Biochemist: The site on this antibiotic biosynthesis monooxygenase, from a Phycisphaerales bacterium, mixes nonpolar side chains with charged helical residues and a proline-containing loop. How does a nanobody cover the greasy parts without stranding polar groups away from water?

The target sequence is MPAAFDFMAPSVSLHLRIRLAPGRRDDFFAFLREAIPFYESPGGIRIELLANSADDHRFIEVVHYATERAYELDQKRVSDDPTMKQFLARWRSFLAEPPIVETYRRHTT

The starting nanobody is QVQLVESGGGLVQAGGSLRLSCAASGFPTTDAIMAWYRQAPGKEREWVAAIYVADGTTKYADSVKGRFTISRDNAKNTVYLQMNSLKPEDTAVYYCYVFRRGSYWGQGTQVTVSA

Modelled complex:
């Protein structure tokens, strides 16, 4: 069995709030189908796309990290990996305005 | 540490001009997006303008296009927002914003446009 990674209880989640440029929705979805396997390839990373109910160009990409270690390694990859930098440049080209990032950590109640 | 310090806000009559500045320190800006957002009382914060530092591309919200200009002084690591033909609906707190690996916000500077 492949090693299960429990994304039901991630340690860190990024919310990337975005708005797509007009006419770029289908190209953006095709881009994500290519990019998400690369983004998730180190393990411990899972990405969801949430669509805004009232505006079909607004989304949140949720990046779940199973552990703090996975998050730290990915931040380093964002900084240092040329292939990641190429993907991020393409990602930005779909956006009408700058993305806004919020970082959340699991909180017990 | 990333620090963003805005200046240049104030009170101005409709039709007038103001120039906002944001000095950025504590991080390299070579691949950053630097931007201005604004928030009027009781409203959501909204994007105004952005400059993509790597290639110098500028973008504007429709409500300010043709009236506002974003620019950058690489020597000072400072971004500016030149606001011309100001209207009362431009009244807001203006926030400097930087996206690089994360989101960073300035403290904001008040702009008030009187009729």
């Amino acid at each position: 069995m492949p090693a299960a990674f429990d994304f039901m209880a991630p340690s860190v989640s990024l919310h990337l709030r975005i708005r797509l440029a007009p006419g770029r929705r289908d190209d953006f979805f095709a881009f994500l189908r290519e990019a998400i396997p690369f983004y998730e390839s180190p393990g411990g990373i899972r990405i969801e796309l949430l669509a805004n109910s009232a505006d079909d160009h607004r989304f949140i990409e949720v990046v779940h990290y199973a552990t703090e270690r996975a998050y730290e390694l990915d931040q380093k990859r964002v900084s240092d990996d040329p292939t990641m930098k190429q993907f991020l440049a393409r990602w930005r080209s779909f956006l009408a305005e700058p993305p806004i990032v919020e970082t959340y950590r699991r909180h017990t109640t | 540490q990333v620090q963003l310090v805005e200046s240049g806000g104030g009170l101005v009559q409709a039709g007038g001009s103001l120039r906002l500045s944001c000095a950025a320190s504590g991080f390299p800006t070579t691949d950053a997006i630097m931007a201005w957002y604004r928030q009027a009382p009781g409203k959501e914060r909204e994007w105004v303008a952005a400059i993509y530092v790597a290639d110098g591309t500028t973008k504007y919200a429709d409500s300010v296009k043709g009236r506002f200009t974003i620019s950058r002084d690489n020597a000072k690591n400072t971004v500016y927002l030149q606001m011309n033909s100001l209207k009362p609906e431009d009244t807001a707190v203006y926030y400097c914003y930087v996206f690089r690996r994360g989101s960073y916000w300035g403290q904001g500077t008040q702009v008030t446009v009187s009729a």

Structural biologist: We can follow that swap by swap, comparing each step with the baseline, the best design so far. All structures and effects on binding here are computed, with none measured.

Biochemist: What does Y52S, in the binder's CDR2, do?

Structural biologist: The prediction is about level, so the baseline stays. Tyr52 only grazes target Arg92 and Pro98, and serine has no lasting contact, while binder Lys59 gains a hydrogen bond to the backbone of target Ala96. In this pose the ring seems to contribute little.

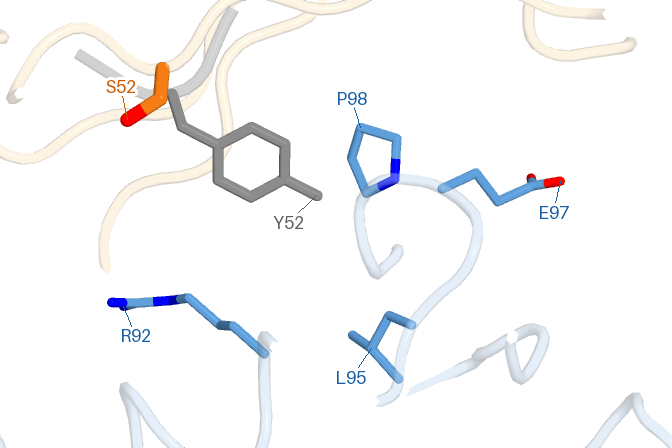
Y52S near target Arg92 and Pro98, with the old side chain gray, the new one orange and target residues blue. Throughout, dashed lines are the polar contacts of just the one model drawn; a bond that most other predictions lack is treated as absent in the text.

Biochemist: And F99D, in CDR3?

Structural biologist: It comes out far behind in the prediction. Binder Phe99 lies against target Trp91, Pro99 and Val101, and with aspartate the nanobody cannot be placed reliably. A small charged group is probably a poor substitute for a ring among these nonpolar neighbours.

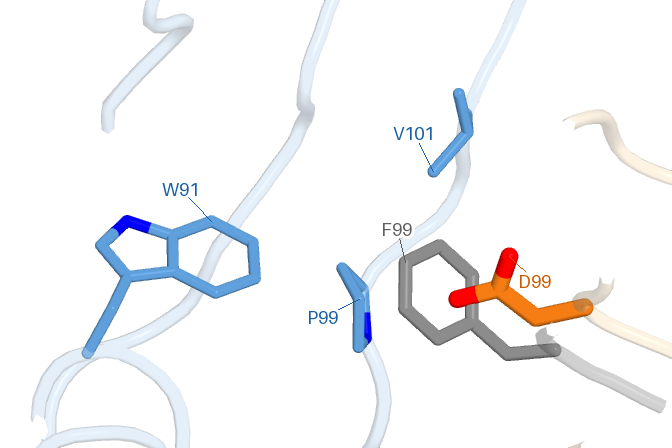
F99D with target Trp91, Pro99 and Val101.

Biochemist: What about Y97V, also in CDR3?

Structural biologist: That is a much poorer predicted binder. Tyr97 rests on target Pro98 and Ile100 and hydrogen-bonds to the backbone of target Pro99. Valine has neither the reach nor the hydroxyl, but with no dependable pose to inspect, the cause remains uncertain.

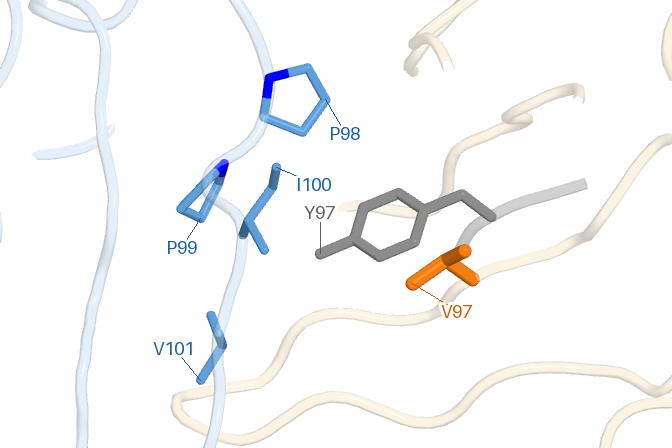
Y97V beside target Pro98, Pro99 and Ile100.

Biochemist: How does V53D fare in CDR2?

Structural biologist: The modelled interface improves, and this becomes the baseline. Val53 has no stable partner, whereas Asp53 meets target Ala89 and forms a salt bridge with target Arg92. The pose shifts too: the binder's Asp31 backbone hydrogen-bonds to that arginine, and its Tyr52 settles against it while bonding to the backbone of target Leu95. Binder Tyr37 lets go of target Pro98 and Ile100, and binder Arg101 loses its hydrogen bond to target Ser79. The charge pairing plausibly favors the new arrangement.

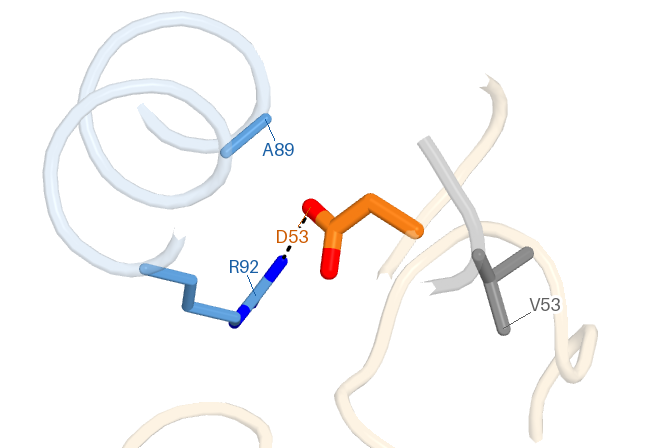
V53D with target Ala89 and Arg92, the old binder superimposed on the new pose.

Biochemist: With Asp53 carried forward, what does I33L do in CDR1?

Structural biologist: It scores about even with the baseline and is not kept. Ile33 touches target Arg92 and Pro98, while leucine keeps only the proline. Binder Asp53 also loses its close packing against Arg92, but these differences appear tolerable.

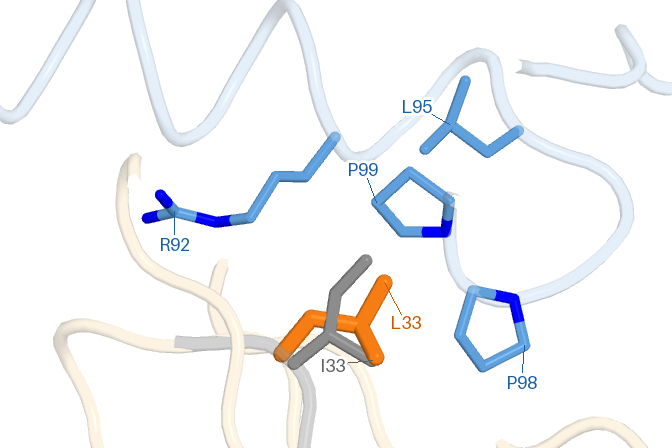
I33L near target Arg92, Leu95 and Pro98.

Biochemist: What happens with R101H in CDR3?

Structural biologist: It scores below the baseline. Binder Arg101 now forms a salt bridge with target Asp74 and lies along Val78, Met84 and Leu88. Histidine, shorter and mostly neutral, touches only target Ser79. The pose moves, restoring binder Tyr37's contacts but costing binder Tyr52 its hold on target Arg92 and Leu95, apparently a poor exchange.

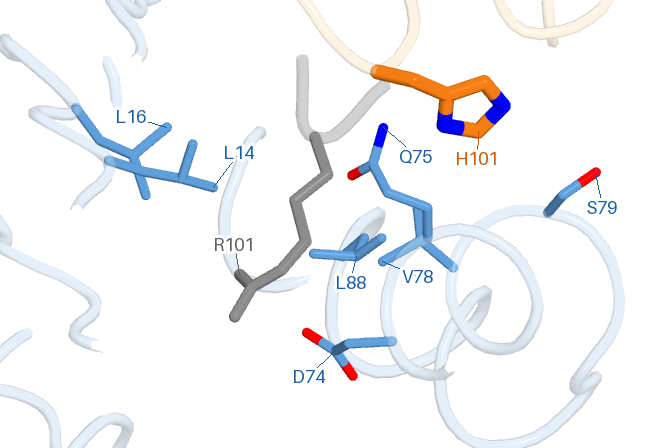
R101H with target Asp74, Val78, Ser79 and Leu88.

Biochemist: And R101W at the same position?

Structural biologist: This also comes out behind in the prediction. Tryptophan reaches target Leu14, Leu16, Val78 and Leu88 and hydrogen-bonds to target Tyr65. However, the salt bridge to Asp74 goes, and binder Asp53 no longer fits closely against target Ala89 and Arg92. The new contacts seem not to repay those losses.

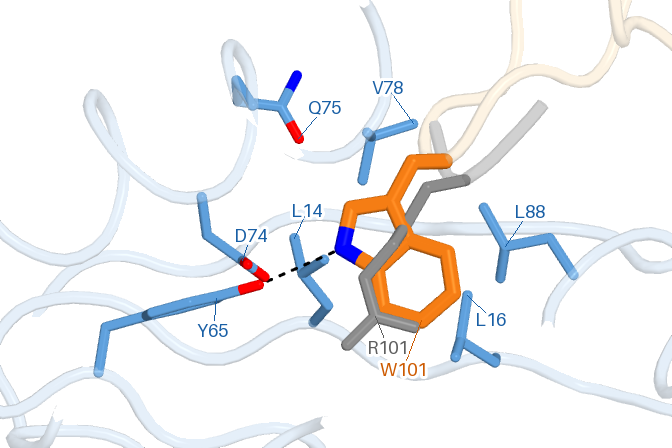
R101W among target Leu14, Leu16, Tyr65, Asp74, Val78 and Leu88.

Biochemist: How does F99H in CDR3 turn out?

Structural biologist: The modelled interface deteriorates sharply. In this baseline, binder Phe99 nestles among target Leu16, Trp91, Arg92, Pro99 and Val101. Histidine retains only Val101, the pose shifts, and binder Tyr52 loses its hydrogen bonds to the target backbone. Together with the aspartate result, this suggests that the pocket needs a hydrophobic occupant and that a polar ring falls short.

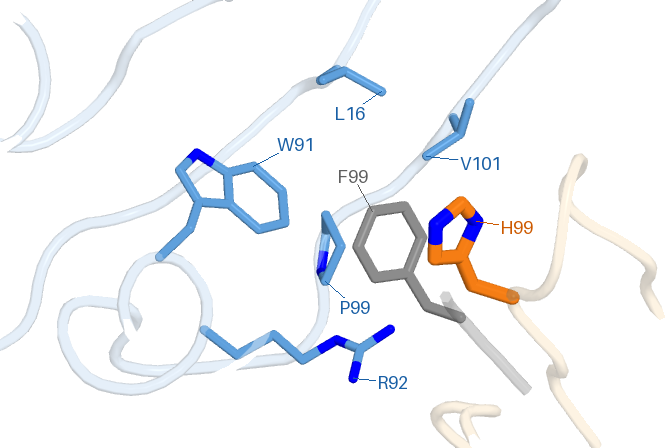
F99H amid target Leu16, Trp91, Arg92, Pro99 and Val101.

Biochemist: What does R101I give?

Structural biologist: A far poorer predicted binder. Isoleucine touches target Gln75 and Val78, giving up arginine's contacts with Asp74, Met84 and Leu88. The hydrogen bond from binder Asp31 to target Arg92 disappears as well. A short, branched hydrocarbon probably lacks both the reach and the charge for this spot.

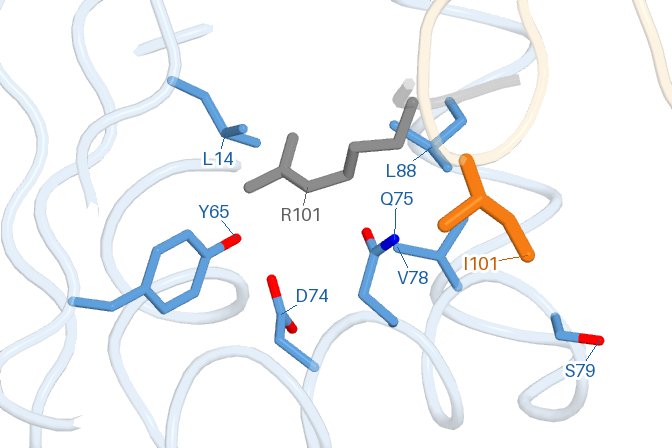
R101I near target Asp74, Gln75, Val78 and Leu88.

Biochemist: And R101Y?

Structural biologist: It scores far below the baseline. Tyrosine likewise contacts target Gln75 and Val78, with nothing replacing the salt bridge to Asp74. Binder Tyr52 also loses its bonds to the backbone of target Leu95 and Glu97, so the cost may extend beyond CDR3.

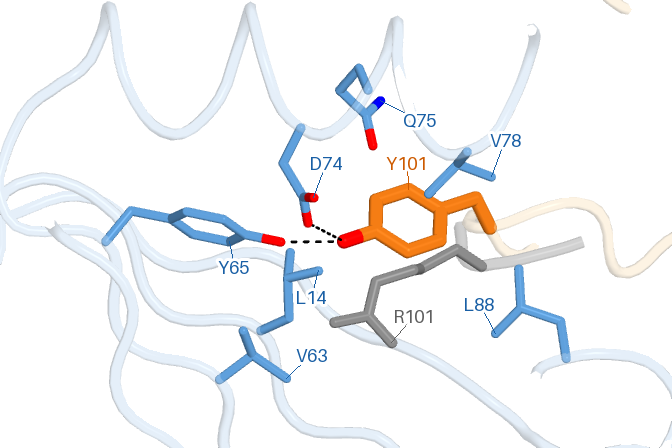
R101Y with target Asp74, Gln75, Val78 and Leu88.

Biochemist: What about the neighbouring CDR3 swap, R100V?

Structural biologist: That falls far behind in the prediction. Binder Arg100 leans on target Val78 and hydrogen-bonds to its backbone and to target Ser79, while its own backbone bonds to target Arg92. Valine makes no persistent contact. A salt bridge appears between binder Glu44 and target Arg58, but it seems a poor replacement for arginine's long, hydrogen-donating side chain.

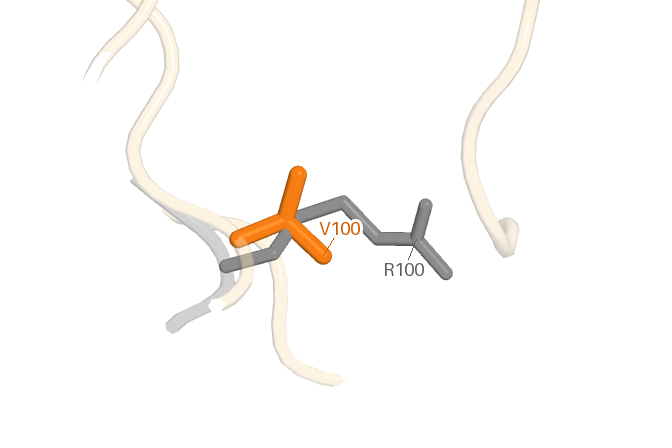
R100V with the old binder superimposed on the new pose and no target residue near enough to draw.

Biochemist: How does Y97N fare in CDR3?

Structural biologist: It comes out ahead in the prediction and joins Asp53 in the baseline. Tyr97 touches target Pro98 and bonds to the backbone of target Pro99, yet asparagine has no regular target partner, so the contacts do not explain the gain. The valine swap at this position precedes Asp53 and the shift in pose, so the contrast could reflect the side chain, the background or both.

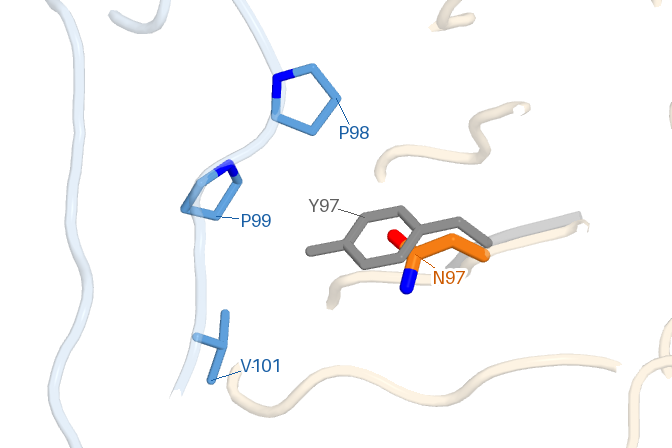
Y97N beside target Pro98, Pro99 and Val101.

Biochemist: From that baseline, what does D31Q do in CDR1?

Structural biologist: The prediction hardly moves, and Asp31 stays. Glutamine gives up a salt bridge with target Lys85 but keeps the hydrogen bond from its own backbone to target Arg92. That salt bridge seems to add little, as is common when water competes for the charges.

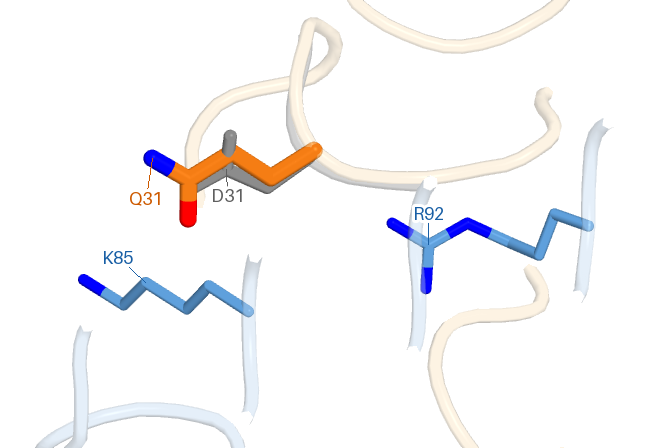
D31Q with target Lys85 and Arg92.

Biochemist: And G102N, in CDR3?

Structural biologist: It is a better predicted binder and becomes the baseline. Gly102 merely brushes target Val101, whereas asparagine hydrogen-bonds to target Tyr71 and Thr103. An amide can both donate and accept hydrogen bonds, which suits those hydroxyl-bearing residues and probably explains the gain. Binder Asp31 loses its salt bridge to target Lys85, again suggesting that this pairing is dispensable.

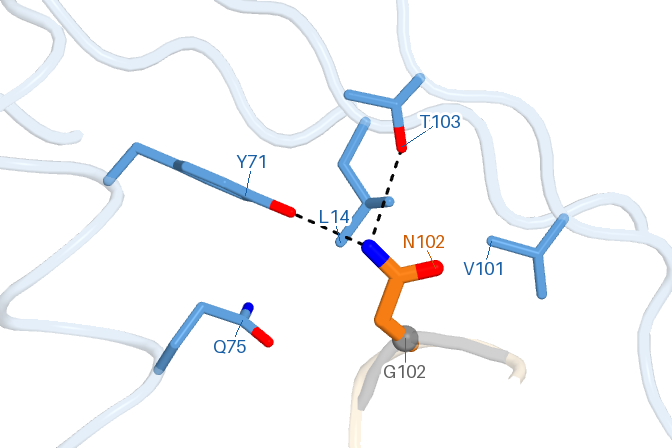
G102N near target Tyr71, Val101 and Thr103.

Biochemist: With Asn102 in place, what comes of R101A?

Structural biologist: The modelled interface deteriorates. Alanine still touches target Val78 and Leu88 but loses Asp74 and Met84. Nearby, binder Arg100 stops resting on Val78, and binder Asn102 loses its bond to target Thr103. Arg101 may therefore help position its neighbours as well as supply a charge.

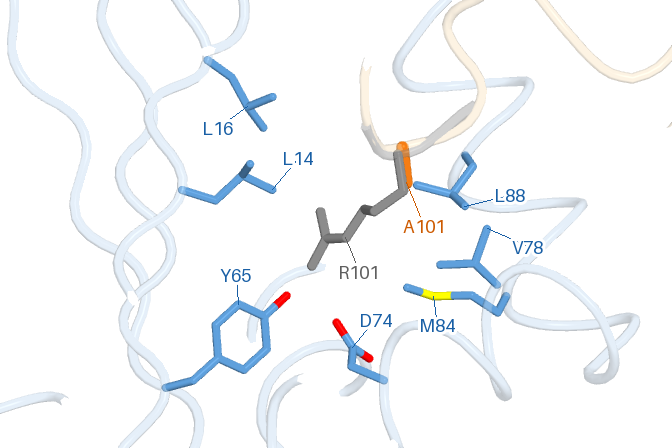
R101A with target Asp74, Val78, Met84 and Leu88.

Biochemist: And R101Y on this baseline?

Structural biologist: Once more it lands far behind in the prediction. Tyrosine now sits against target Leu14, Val78 and Leu88, without arginine's links to Asp74 and Met84. Every replacement here loses the salt bridge, a likely shared cost, though the contacts do not clearly explain why tyrosine and isoleucine suffer most.

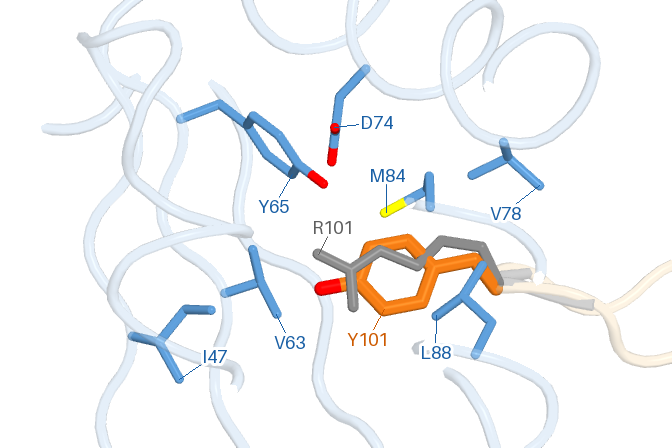
R101Y among target Tyr65, Asp74, Val78, Met84 and Leu88.

Biochemist: What does Y104F do in CDR3?

Structural biologist: It scores roughly the same, leaving the baseline unchanged. Tyr104 only skims target Gln75, and phenylalanine has no sustained contact, so the hydroxyl appears to matter little.

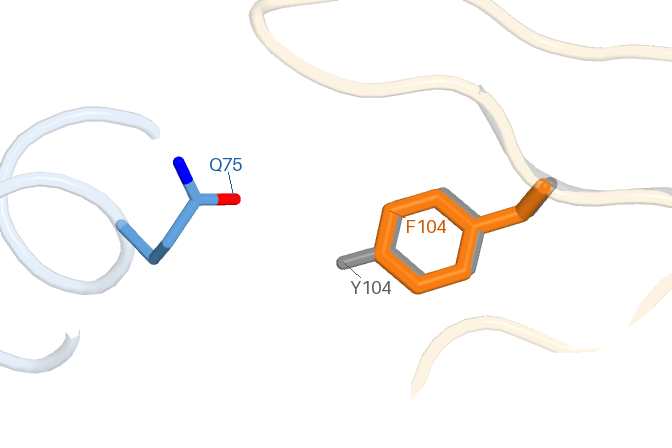
Y104F beside target Gln75.

Biochemist: Which design is best overall?

Structural biologist: The one carrying V53D+Y97N+G102N. It is a far better predicted binder than the starting nanobody, and its interface is modelled with confidence.

Its sequence is QVQLVESGGGLVQAGGSLRLSCAASGFPTTDAIMAWYRQAPGKEREWVAAIYDADGTTKYADSVKGRFTISRDNAKNTVYLQMNSLKPEDTAVYYCNVFRRNSYWGQGTQVTVSA

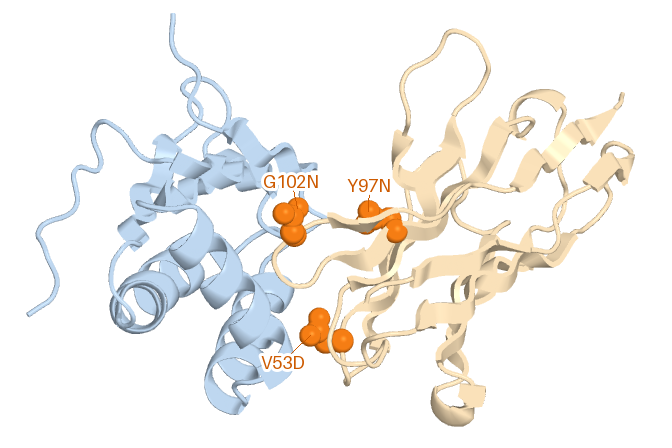
The whole final complex, with the target pale blue, the binder pale orange and the side chains of V53D+Y97N+G102N as orange spheres.

Biochemist: So what does this target want from a binder?

Structural biologist: The predictions favor a hydrophobic anchor flanked by matched polar groups. Binder Phe99 fills the pocket around target Leu16, Trp91 and Val101. Binder Arg101 pairs with target Asp74 while covering nonpolar helical residues, and binder Arg100 hydrogen-bonds to target Val78 and Ser79. An aspartate at binder position 53 answers target Arg92, in a pose where binder Tyr52 bonds to the target's loop backbone, and an amide at binder position 102 reaches target Tyr71 and Thr103. In that pose asparagine is preferred to tyrosine at binder position 97, for reasons that remain unclear.

The predictions disfavor polar or charged replacements for binder Phe99, valine at position 100 or, in the starting design, at 97, and every swap tried for Arg101, even those offering new hydrophobic contacts.